A tryptophan on one of the target's strands sits in the middle of this binding site, with a short helix and a largely hydrophobic loop nearby. The target is a siderophore-interacting protein from Asaia, possibly just one domain of it, and the binder is a 113-residue nanobody.

Target sequence: MGGPKASNIPHERLTSHLLIADDTGLPAIARTLEELSPEHSAVVVLDTQESDKTYPLTSRAWVDLFRCDRAAGQSLADLLRLVVLPATETLNVWIAAEIDTVRALRDHLVNEEAIPRNRIRAAGYWRRNTEAAGARVDD

Starting nanobody: DVQLVESGGGLVQPGGSLRLSCAASESDFSRYKMAWYRQGPGEQRELVAVITPLGLTYYADSVKGRFTISRDNAKNMVYLLMSNLRPEDTAVYYCNRRRSSPWGQGTQVTVSS

Co-folded model of the target and the binder:
């Protein structure tokens, strides 16, 4: 999957990963984890339903996993404030979530964590179960 | 650089309790998130708990409800109260403020009958 090359930083220097997903993005994050090398590390931050705890998240890399407590109403933004982030110099961020969640998380990481925009990649998914599908998440 | 010294480990029976301590040398300790990690034999280090400067906490699912992280900013200390210990909690326990910071020697916790 060759996305646009928006970053001027060589990818081989980005050995630390922050991977963020909700239910819609979980398979994409899982595939990314399987592709990481043993020399890499990842922090995975998930907002997924309880039944997804059995979804396989295998990796050769060193992985820390953070899960939202949905029973307590914890959002991804709340949980990100608790995450111990990798060093920014080698950091790659991948967000795979519903599109409005993607926008909010990118803004948080740039504005509150000072992560350069070119270190953040995102795949946004539309929520098809809302009325007037797509129209309410287009901005 | 910050020096972190873990202590309080030991041998305990299943169902027992231990309180681990982490002494930090840095005067700005109160500004950092602090975390406990553990590493079992032949395993990678895994996150156990996090506490923020304001006292918000996170726990790995495997320890939620049994472990309590706390901090004393006046003494530059972080604690991990471990209750209802199980054999699978056997590990070397480390505290750290960043995943990439130098690690201390850790403190061994062994849960065995």
């Amino acid at each position: 999957m060759g996305g646009p090359k928006a970053s001027n930083i060589p990818h081989e220097r980005l050995t630390s990963h922050l991977l963020i997903a909700d239910d819609t993005g979980l398979p994409a994050i899982a595939r990314t984890l399987e592709e990481l090398s043993p020399e890499h590390s990842a922090v995975v931050v998930l907002d997924t339903q309880e039944s997804d705890k059995t979804y396989p998240l295998t990796s050769r890399a060193w992985v820390d996993l953070f899960r939202c407590d949905r029973a307590a109403g914890q959002s991804l933004a709340d949980l990100l404030r608790l995450v111990v982030l990798p060093a920014t110099e080698t950091l790659n961020v991948w967000i795979a979530a519903e599109i409005d969640t993607v926008r909010a998380l990118r803004d948080h990481l740039v504005n509150e964590e000072a992560i350069p925009r070119n270190r953040i990649r995102a795949a946004g998914y539309w929520r098809r179960n809302t009325e007037a599908a797509g129209a309410r998440v287009d901005d | 650089d910050v020096q972190l010294v873990e202590s309080g480990g030991g041998l305990v029976q299943p169902g027992g309790s231990l309180r681990l301590s982490c002494a930090a040398s840095e005067s700005d300790f109160s500004r950092y998130k602090m975390a406990w990690y553990r590493q079992g034999p032949g395993e990678q280090r895994e996150l156990v708990a996090v506490i923020t400067p304001l006292g918000l906490t996170y726990y790995a699912d495997s320890v939620k409800g049994r472990f309590t992280i706390s901090r004393d900013n006046a003494k530059n200390m972080v604690y991990l109260l471990m209750s209802n210990l199980r054999p699978e909690d056997t590990a070397v326990y480390y505290c750290n403020r960043r995943r990439s910071s130098p690690w201390g020697q850790g403190t061994q916790v062994t849960v065995s009958s």

Every structure and every effect on binding here is a computed prediction, and none has been measured. Residues are numbered sequentially along each chain, without an antibody numbering scheme.

The tryptophan is the target's W62. At the start, the nanobody meets it with framework residue R45 and with R99 in CDR3, the third binding loop. CDR2 covers the target's F66, L79 and L82, while K33 in CDR1 reaches the end of the helix. Each trial makes replacements in the baseline, the best design so far, and is compared with it.

## Trial 1: T52V and L56G

With T52V and L56G in CDR2, the binder's predicted affinity rises. Valine keeps threonine's contact with the target's L82 and trades a hydroxyl for a methyl, which plausibly suits a leucine neighbour. Glycine gives up most of position 56's contact with L82, and the binder's K33 also leaves that residue. Neither replacement can take sole credit, and both enter the baseline.

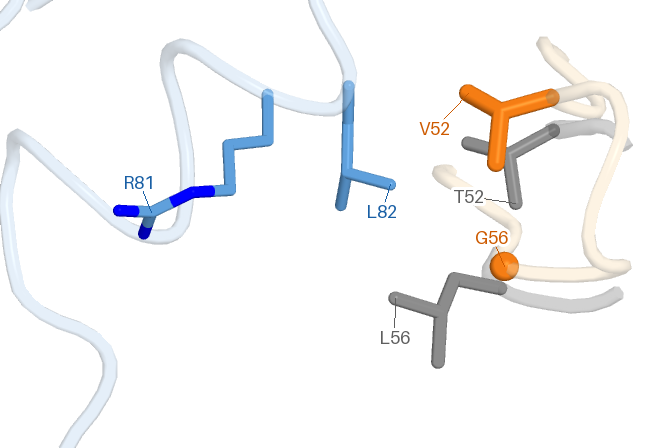
T52V and L56G beside the target's R81 and L82, with old side chains in gray, new ones in orange and target residues in blue. These views use one predicted model apiece and draw its polar contacts as dashes; the text counts only contacts that most of the models share.

## Trial 2: V52T and R98K

Carrying V52T and R98K, the binder is expected to attach far less firmly. Threonine still rests against the target's L82, but puts a polar group back beside it. In CDR3, arginine lies against the target's A87, whereas the shorter lysine only grazes V84. Either change could be costly, and neither is kept.

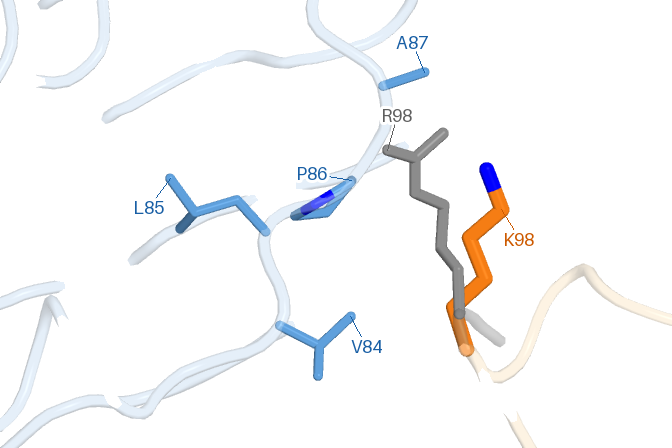
R98K with the target's V84, L85, P86 and A87.

## Trial 3: Y58H and R97L

The prediction for Y58H with R97L is a large setback. Histidine keeps tyrosine's contacts with the target's F66, L79 and L82 but loses the hydrogen bond to the R67 backbone. A smaller, more polar ring may also suit this hydrophobic patch less well. Position 97 hardly meets the target either way, and the baseline stands.

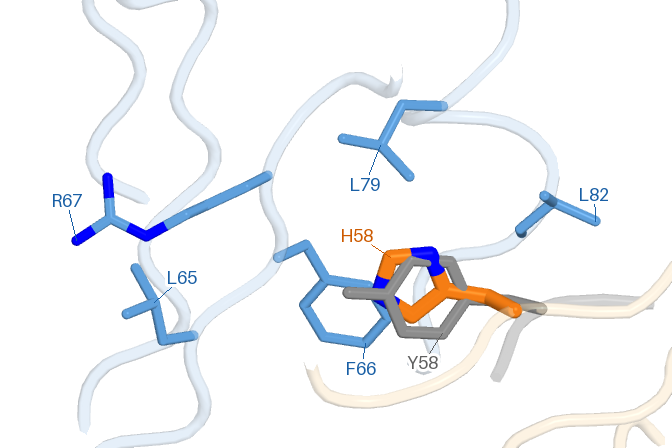
Y58H with the target's F66, R67, L79 and L82.

## Trial 4: R97M and R99M

R97M and R99M likely make a much poorer binder than the baseline. Position 97 stays peripheral, but R99 loses a salt bridge to the target's D64 and a hydrogen bond to the W62 backbone. Methionine lies against the target's V43, W62 and P86, and the binder's Y37 picks up a hydrogen bond to D64. These gains apparently cannot replace the charge pair.

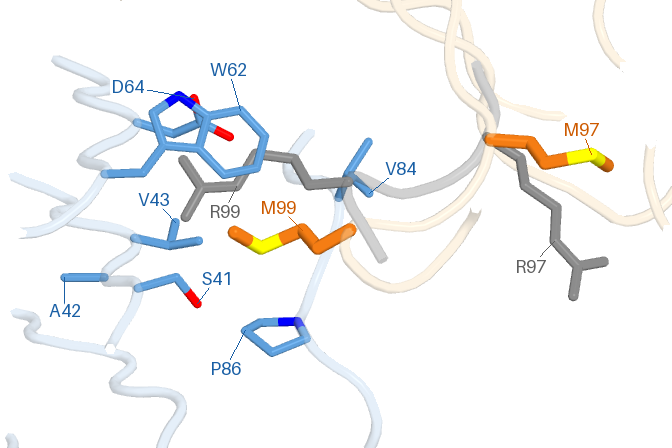
R99M and R97M with target residues including V43, W62, D64 and P86.

## Trial 5: R97E and S100E

Through R97E and S100E, the binder gains computed affinity. Position 97 still only brushes the target's V84. Serine 100 has no consistent contact, but the longer glutamate settles against the target's P86 and A87 and hydrogen-bonds to the A87 backbone. That new foothold is the likeliest explanation, although the charge reversal at 97 may contribute. Both are carried forward.

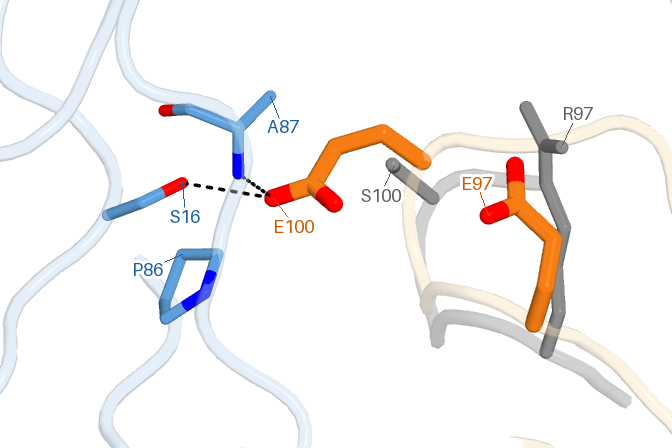
S100E and R97E with the target's S16, P86 and A87.

## Trial 6: K33R and Y58D

Given K33R and Y58D, the binder is predicted to hold far more weakly, and no reliable bound arrangement emerges. In the baseline, K33 hydrogen-bonds to the backbone of the target's R81 and V83, a spot that arginine's broader tip may fit poorly. Aspartate at 58 puts a charge where a ring covers hydrophobic side chains. Either could undo the interface.

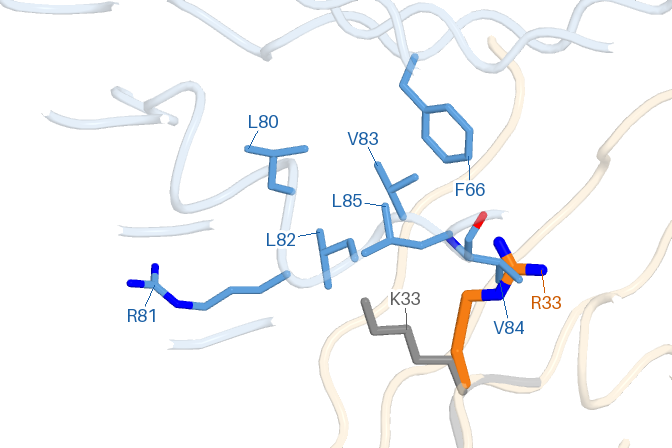
K33R laid onto the earlier design's pose, near the target's R81, L82, V83 and V84.

## Trial 7: G56Y and R99K

For G56Y with R99K, the modelled result is a steep decline, with no dependable placement on the target. The baseline's R99 pairs with the target's D64 and hydrogen-bonds to S41 and the backbone of A42 and W62. Lysine keeps the charge but has fewer hydrogen-bond donors. Tyrosine at 56 might also crowd the target's L82.

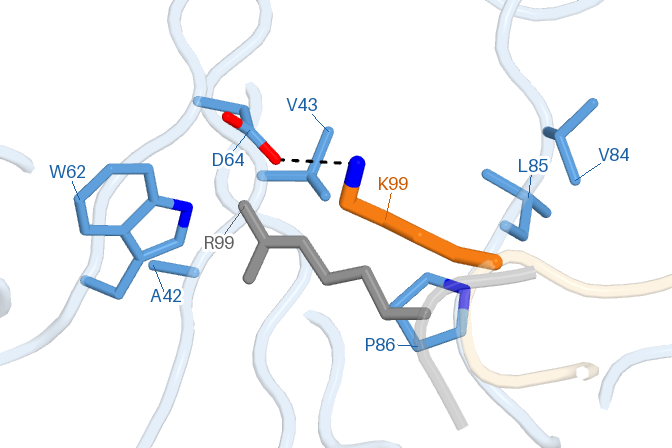
R99K with target residues including A42, V43, W62 and D64.

## Trial 8: Y58E and E97I

A binder with Y58E and E97I likely falls far short of the baseline. Of tyrosine's target partners, glutamate keeps only L82, while position 97 remains marginal. The nanobody shifts, gaining hydrogen bonds from CDR1 but losing those of Q44's and R45's interactions that involve packing and backbone bonding, respectively, with the target's W62. Removing the ring seems to unsettle the wider interface.

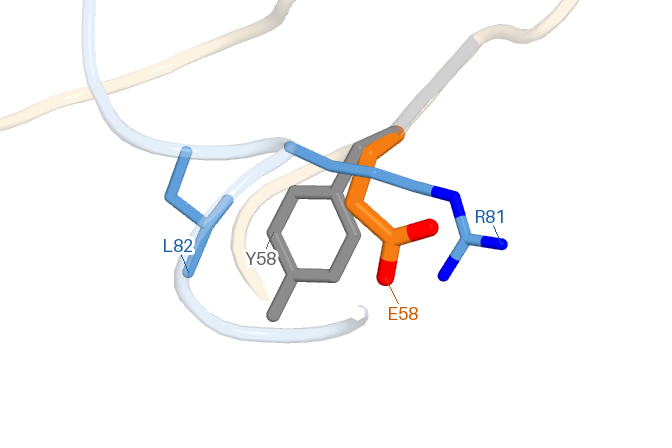
Y58E near the target's R81 and L82, with the old binder laid onto the new pose.

## Trial 9: E97A and R99E

Introducing E97A and R99E sends predicted affinity sharply down. Alanine makes only faint contact, but glutamate at 99 puts a negative charge near the target's D64, probably turning attraction into repulsion. The binder shifts and again loses framework contacts with the target's W62. A new salt bridge from its R31 to the target's E89 does not make up the difference.

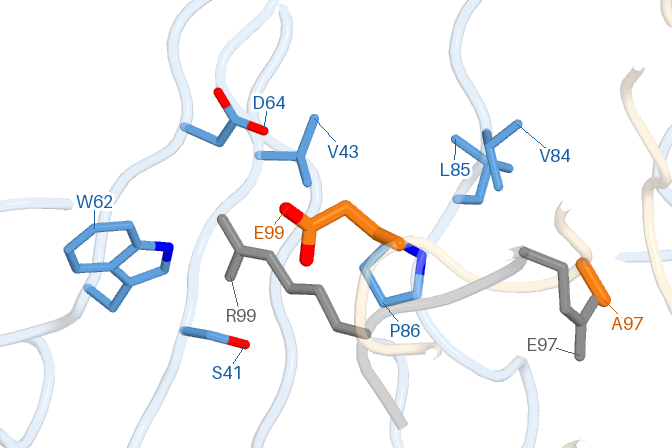
R99E and E97A with target residues including V43, W62, D64 and L85.

## Trial 10: K33Y and E100L

Bearing K33Y and E100L, the binder should attach much less firmly, according to a prediction that cannot place it with confidence. Tyrosine is probably unable to reproduce lysine's bonds to the target's R81 and V83 backbone. Leucine's side chain cannot hydrogen-bond to the target's A87. Two polar contacts go at once, so their costs cannot be separated.

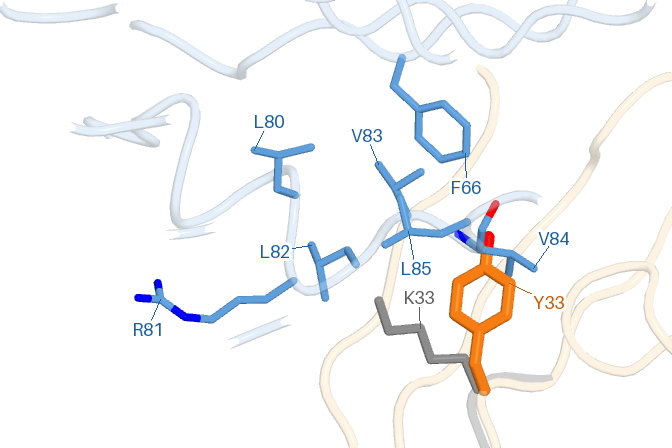
K33Y laid onto the earlier design's pose, near the target's R81, L82, V83 and V84.

## Trial 11: K33E and R99I

In computed terms, K33E with R99I is a major step back, leaving no trustworthy complex. Backbone carbonyls at the end of a helix favor a donor such as lysine, and glutamate would likely be repelled there. Isoleucine, meanwhile, offers no charge to the target's D64.

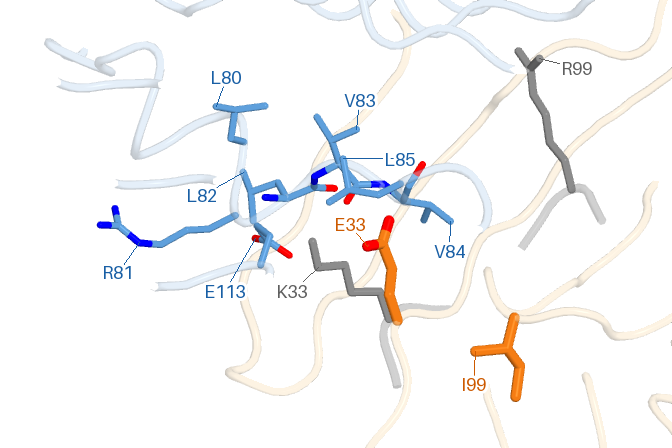
R99I and K33E laid onto the earlier design's pose, with target residues including R81, V83, V84 and E113.

## Trial 12: L54G and S101G

L54G in CDR2 and S101G in CDR3 likely give a better binder than the baseline. Neither position touches the target consistently, before or after, so direct contacts do not explain the gain. The binder's R99 does add a contact with the target's V43, perhaps because glycine lets the loop settle differently. Both replacements join the baseline.

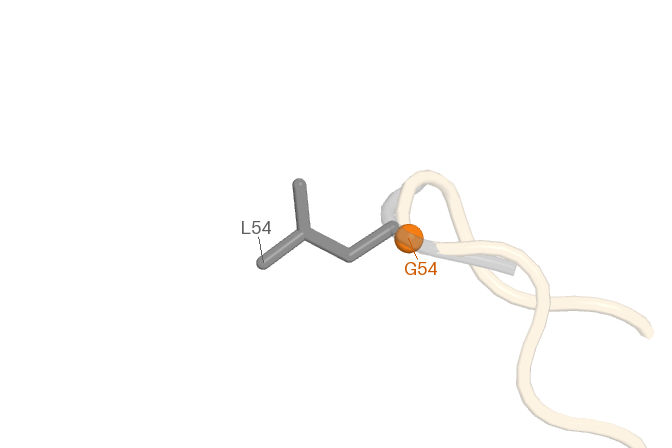
L54G, with no target residue close enough to be drawn.

## Trial 13: K33L and G56A

With K33L and G56A in place, modelled affinity falls. Leucine finds hydrophobic contact with the target's L82 and V84 but forfeits both of lysine's backbone hydrogen bonds. Alanine at 56 only skims L82, as glycine does. The lost bonds are the more probable cause, and the baseline is unchanged.

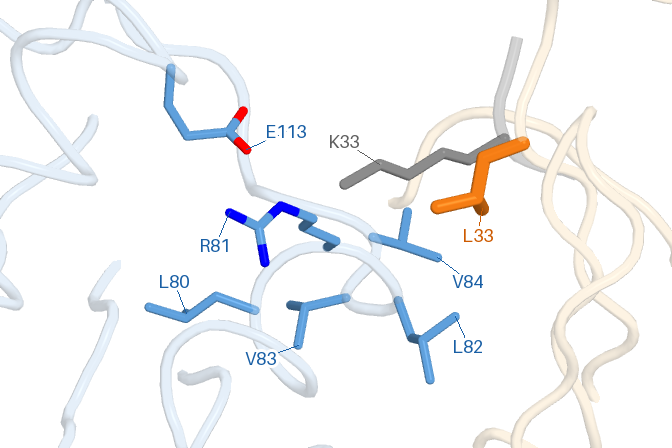
K33L with target residues including R81, L82, V83 and V84.

## Trial 14: K33I and R99M

Once it carries K33I and R99M, the binder is expected to grip far less tightly, and its position becomes uncertain. Neither new side chain can supply the bonds to the target's R81 and V83 backbone or the salt bridge to D64. Hydrophobic bulk seems a poor substitute, even with nonpolar target residues close by.

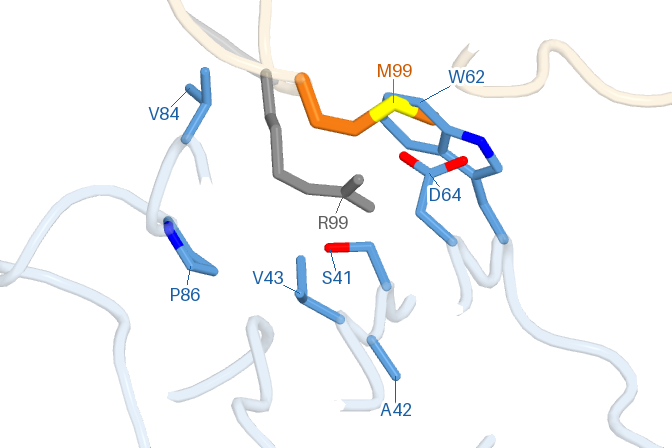
R99M laid onto the earlier design's pose, with target residues including V43, W62, D64 and P86.

## Trial 15: E97F and R99I

The forecast for E97F with R99I is a heavy loss. Phenylalanine finds no more of the target than glutamate does. Isoleucine stays against the target's W62 and P86 but drops V43 and the D64 salt bridge. The binder's L47 also loses its backbone hydrogen bond to D64, suggesting that R99 helps hold the framework in place.

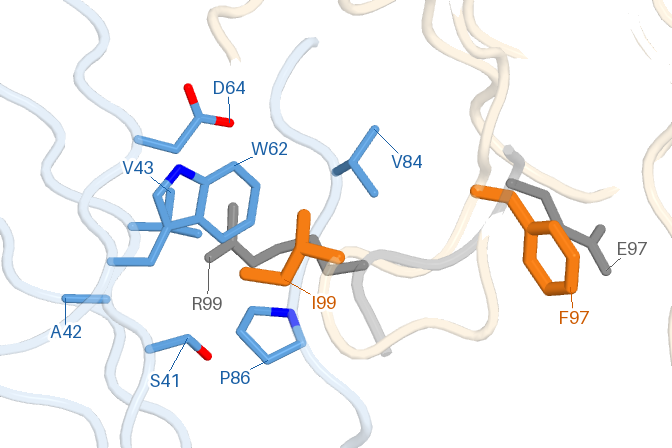
R99I and E97F with target residues including V43, W62, D64 and P86.

## Trial 16: Y58F and R98G

With Y58F and R98G, the binder is likely poorer than the baseline. Phenylalanine preserves the contacts with the target's F66, L79 and L82, but has no hydroxyl for the R67 backbone. Position 98 barely reaches the target in either form, though nearby E100 loses contact with the target's P86. The decline is milder than with histidine at 58, hinting that a hydrophobic ring does much of the work, but the accompanying replacements differ.

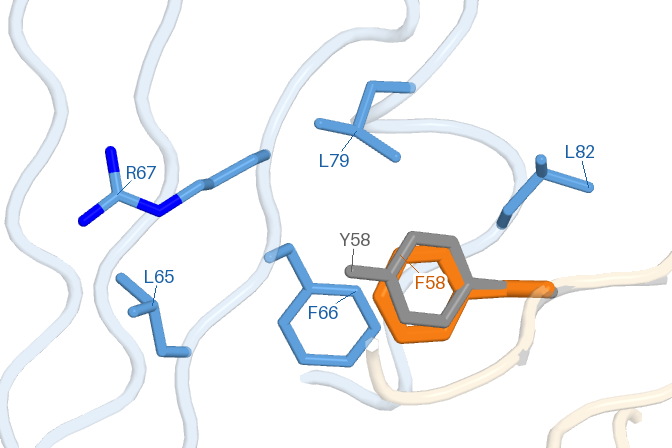
Y58F with the target's F66, R67, L79 and L82.

## Trial 17: Y58M and R99E

Under Y58M and R99E, predicted affinity plunges, and no convincing complex forms. Methionine is hydrophobic but lacks tyrosine's flat ring and hydroxyl. Glutamate at 99 would again face a like charge on the target's D64, so this trial says little about methionine alone.

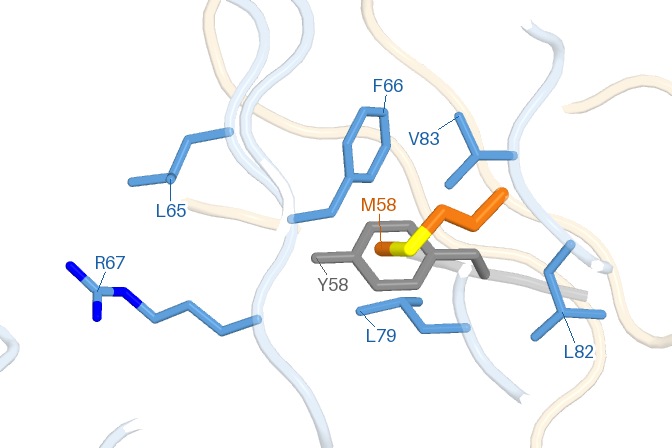
Y58M with target residues including F66, R67, L79 and L82.

## Trial 18: Y58V and R99I

Fitted with Y58V and R99I, the binder is computed to attach much more loosely, without a well-defined position. Valine is probably too short to span the target's F66, L79 and L82, and isoleucine cannot pair with D64. Neither is kept.

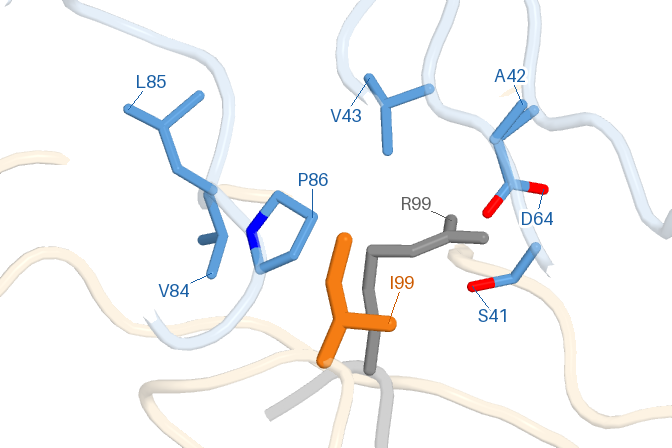
R99I with target residues including A42, V43, D64 and P86.

## What this target wants

The best design comes from trial 12 and carries T52V, L54G, L56G, R97E, S100E and S101G. It is predicted to bind far better than the starting nanobody, with a confidently modelled interface.

Final nanobody: DVQLVESGGGLVQPGGSLRLSCAASESDFSRYKMAWYRQGPGEQRELVAVIVPGGGTYYADSVKGRFTISRDNAKNMVYLLMSNLRPEDTAVYYCNERREGPWGQGTQVTVSS

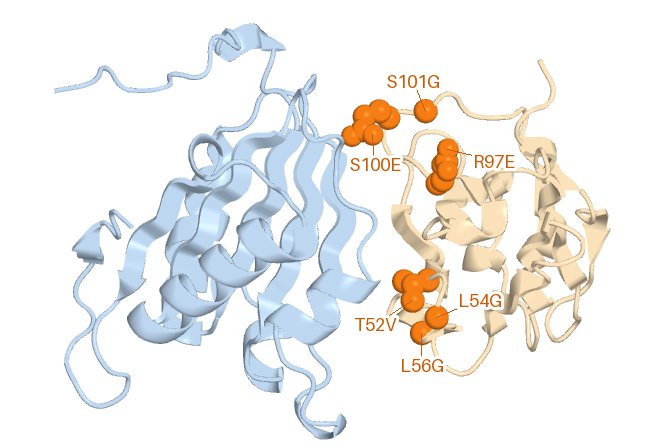
The final complex, with the target in pale blue, the binder in pale orange and side chains that differ from the start as orange spheres.

The predictions favor keeping three binder residues. R99 pairs with the target's D64 while lying against V43, W62 and P86. Y58 covers the target's F66, L79 and L82 and bonds to the R67 backbone. K33 bonds to the backbone of the target's R81 and V83. Every trial that replaces one of them fares worse, though always alongside a second replacement.

The framework matters too: Y37, Q44 and R45 surround the target's W62, L47 meets D64 and F66, and the binder's D61 pairs with the target's K53. These positions go untested. Around this core, the predictions favor valine at 52 against the target's L82 and glutamate at 100 against P86 and A87. Glycines at 54, 56 and 101 and glutamate at 97 accompany the gains, without a clear role of their own.

The modelled results argue against acidic side chains at 33, 58 or 99, and against trading their hydrogen bonds for hydrophobic bulk. Even like-for-like swaps appear only in poorer designs, which suggests that this site wants nonpolar contact together with precisely placed bonds to its backbone and to D64.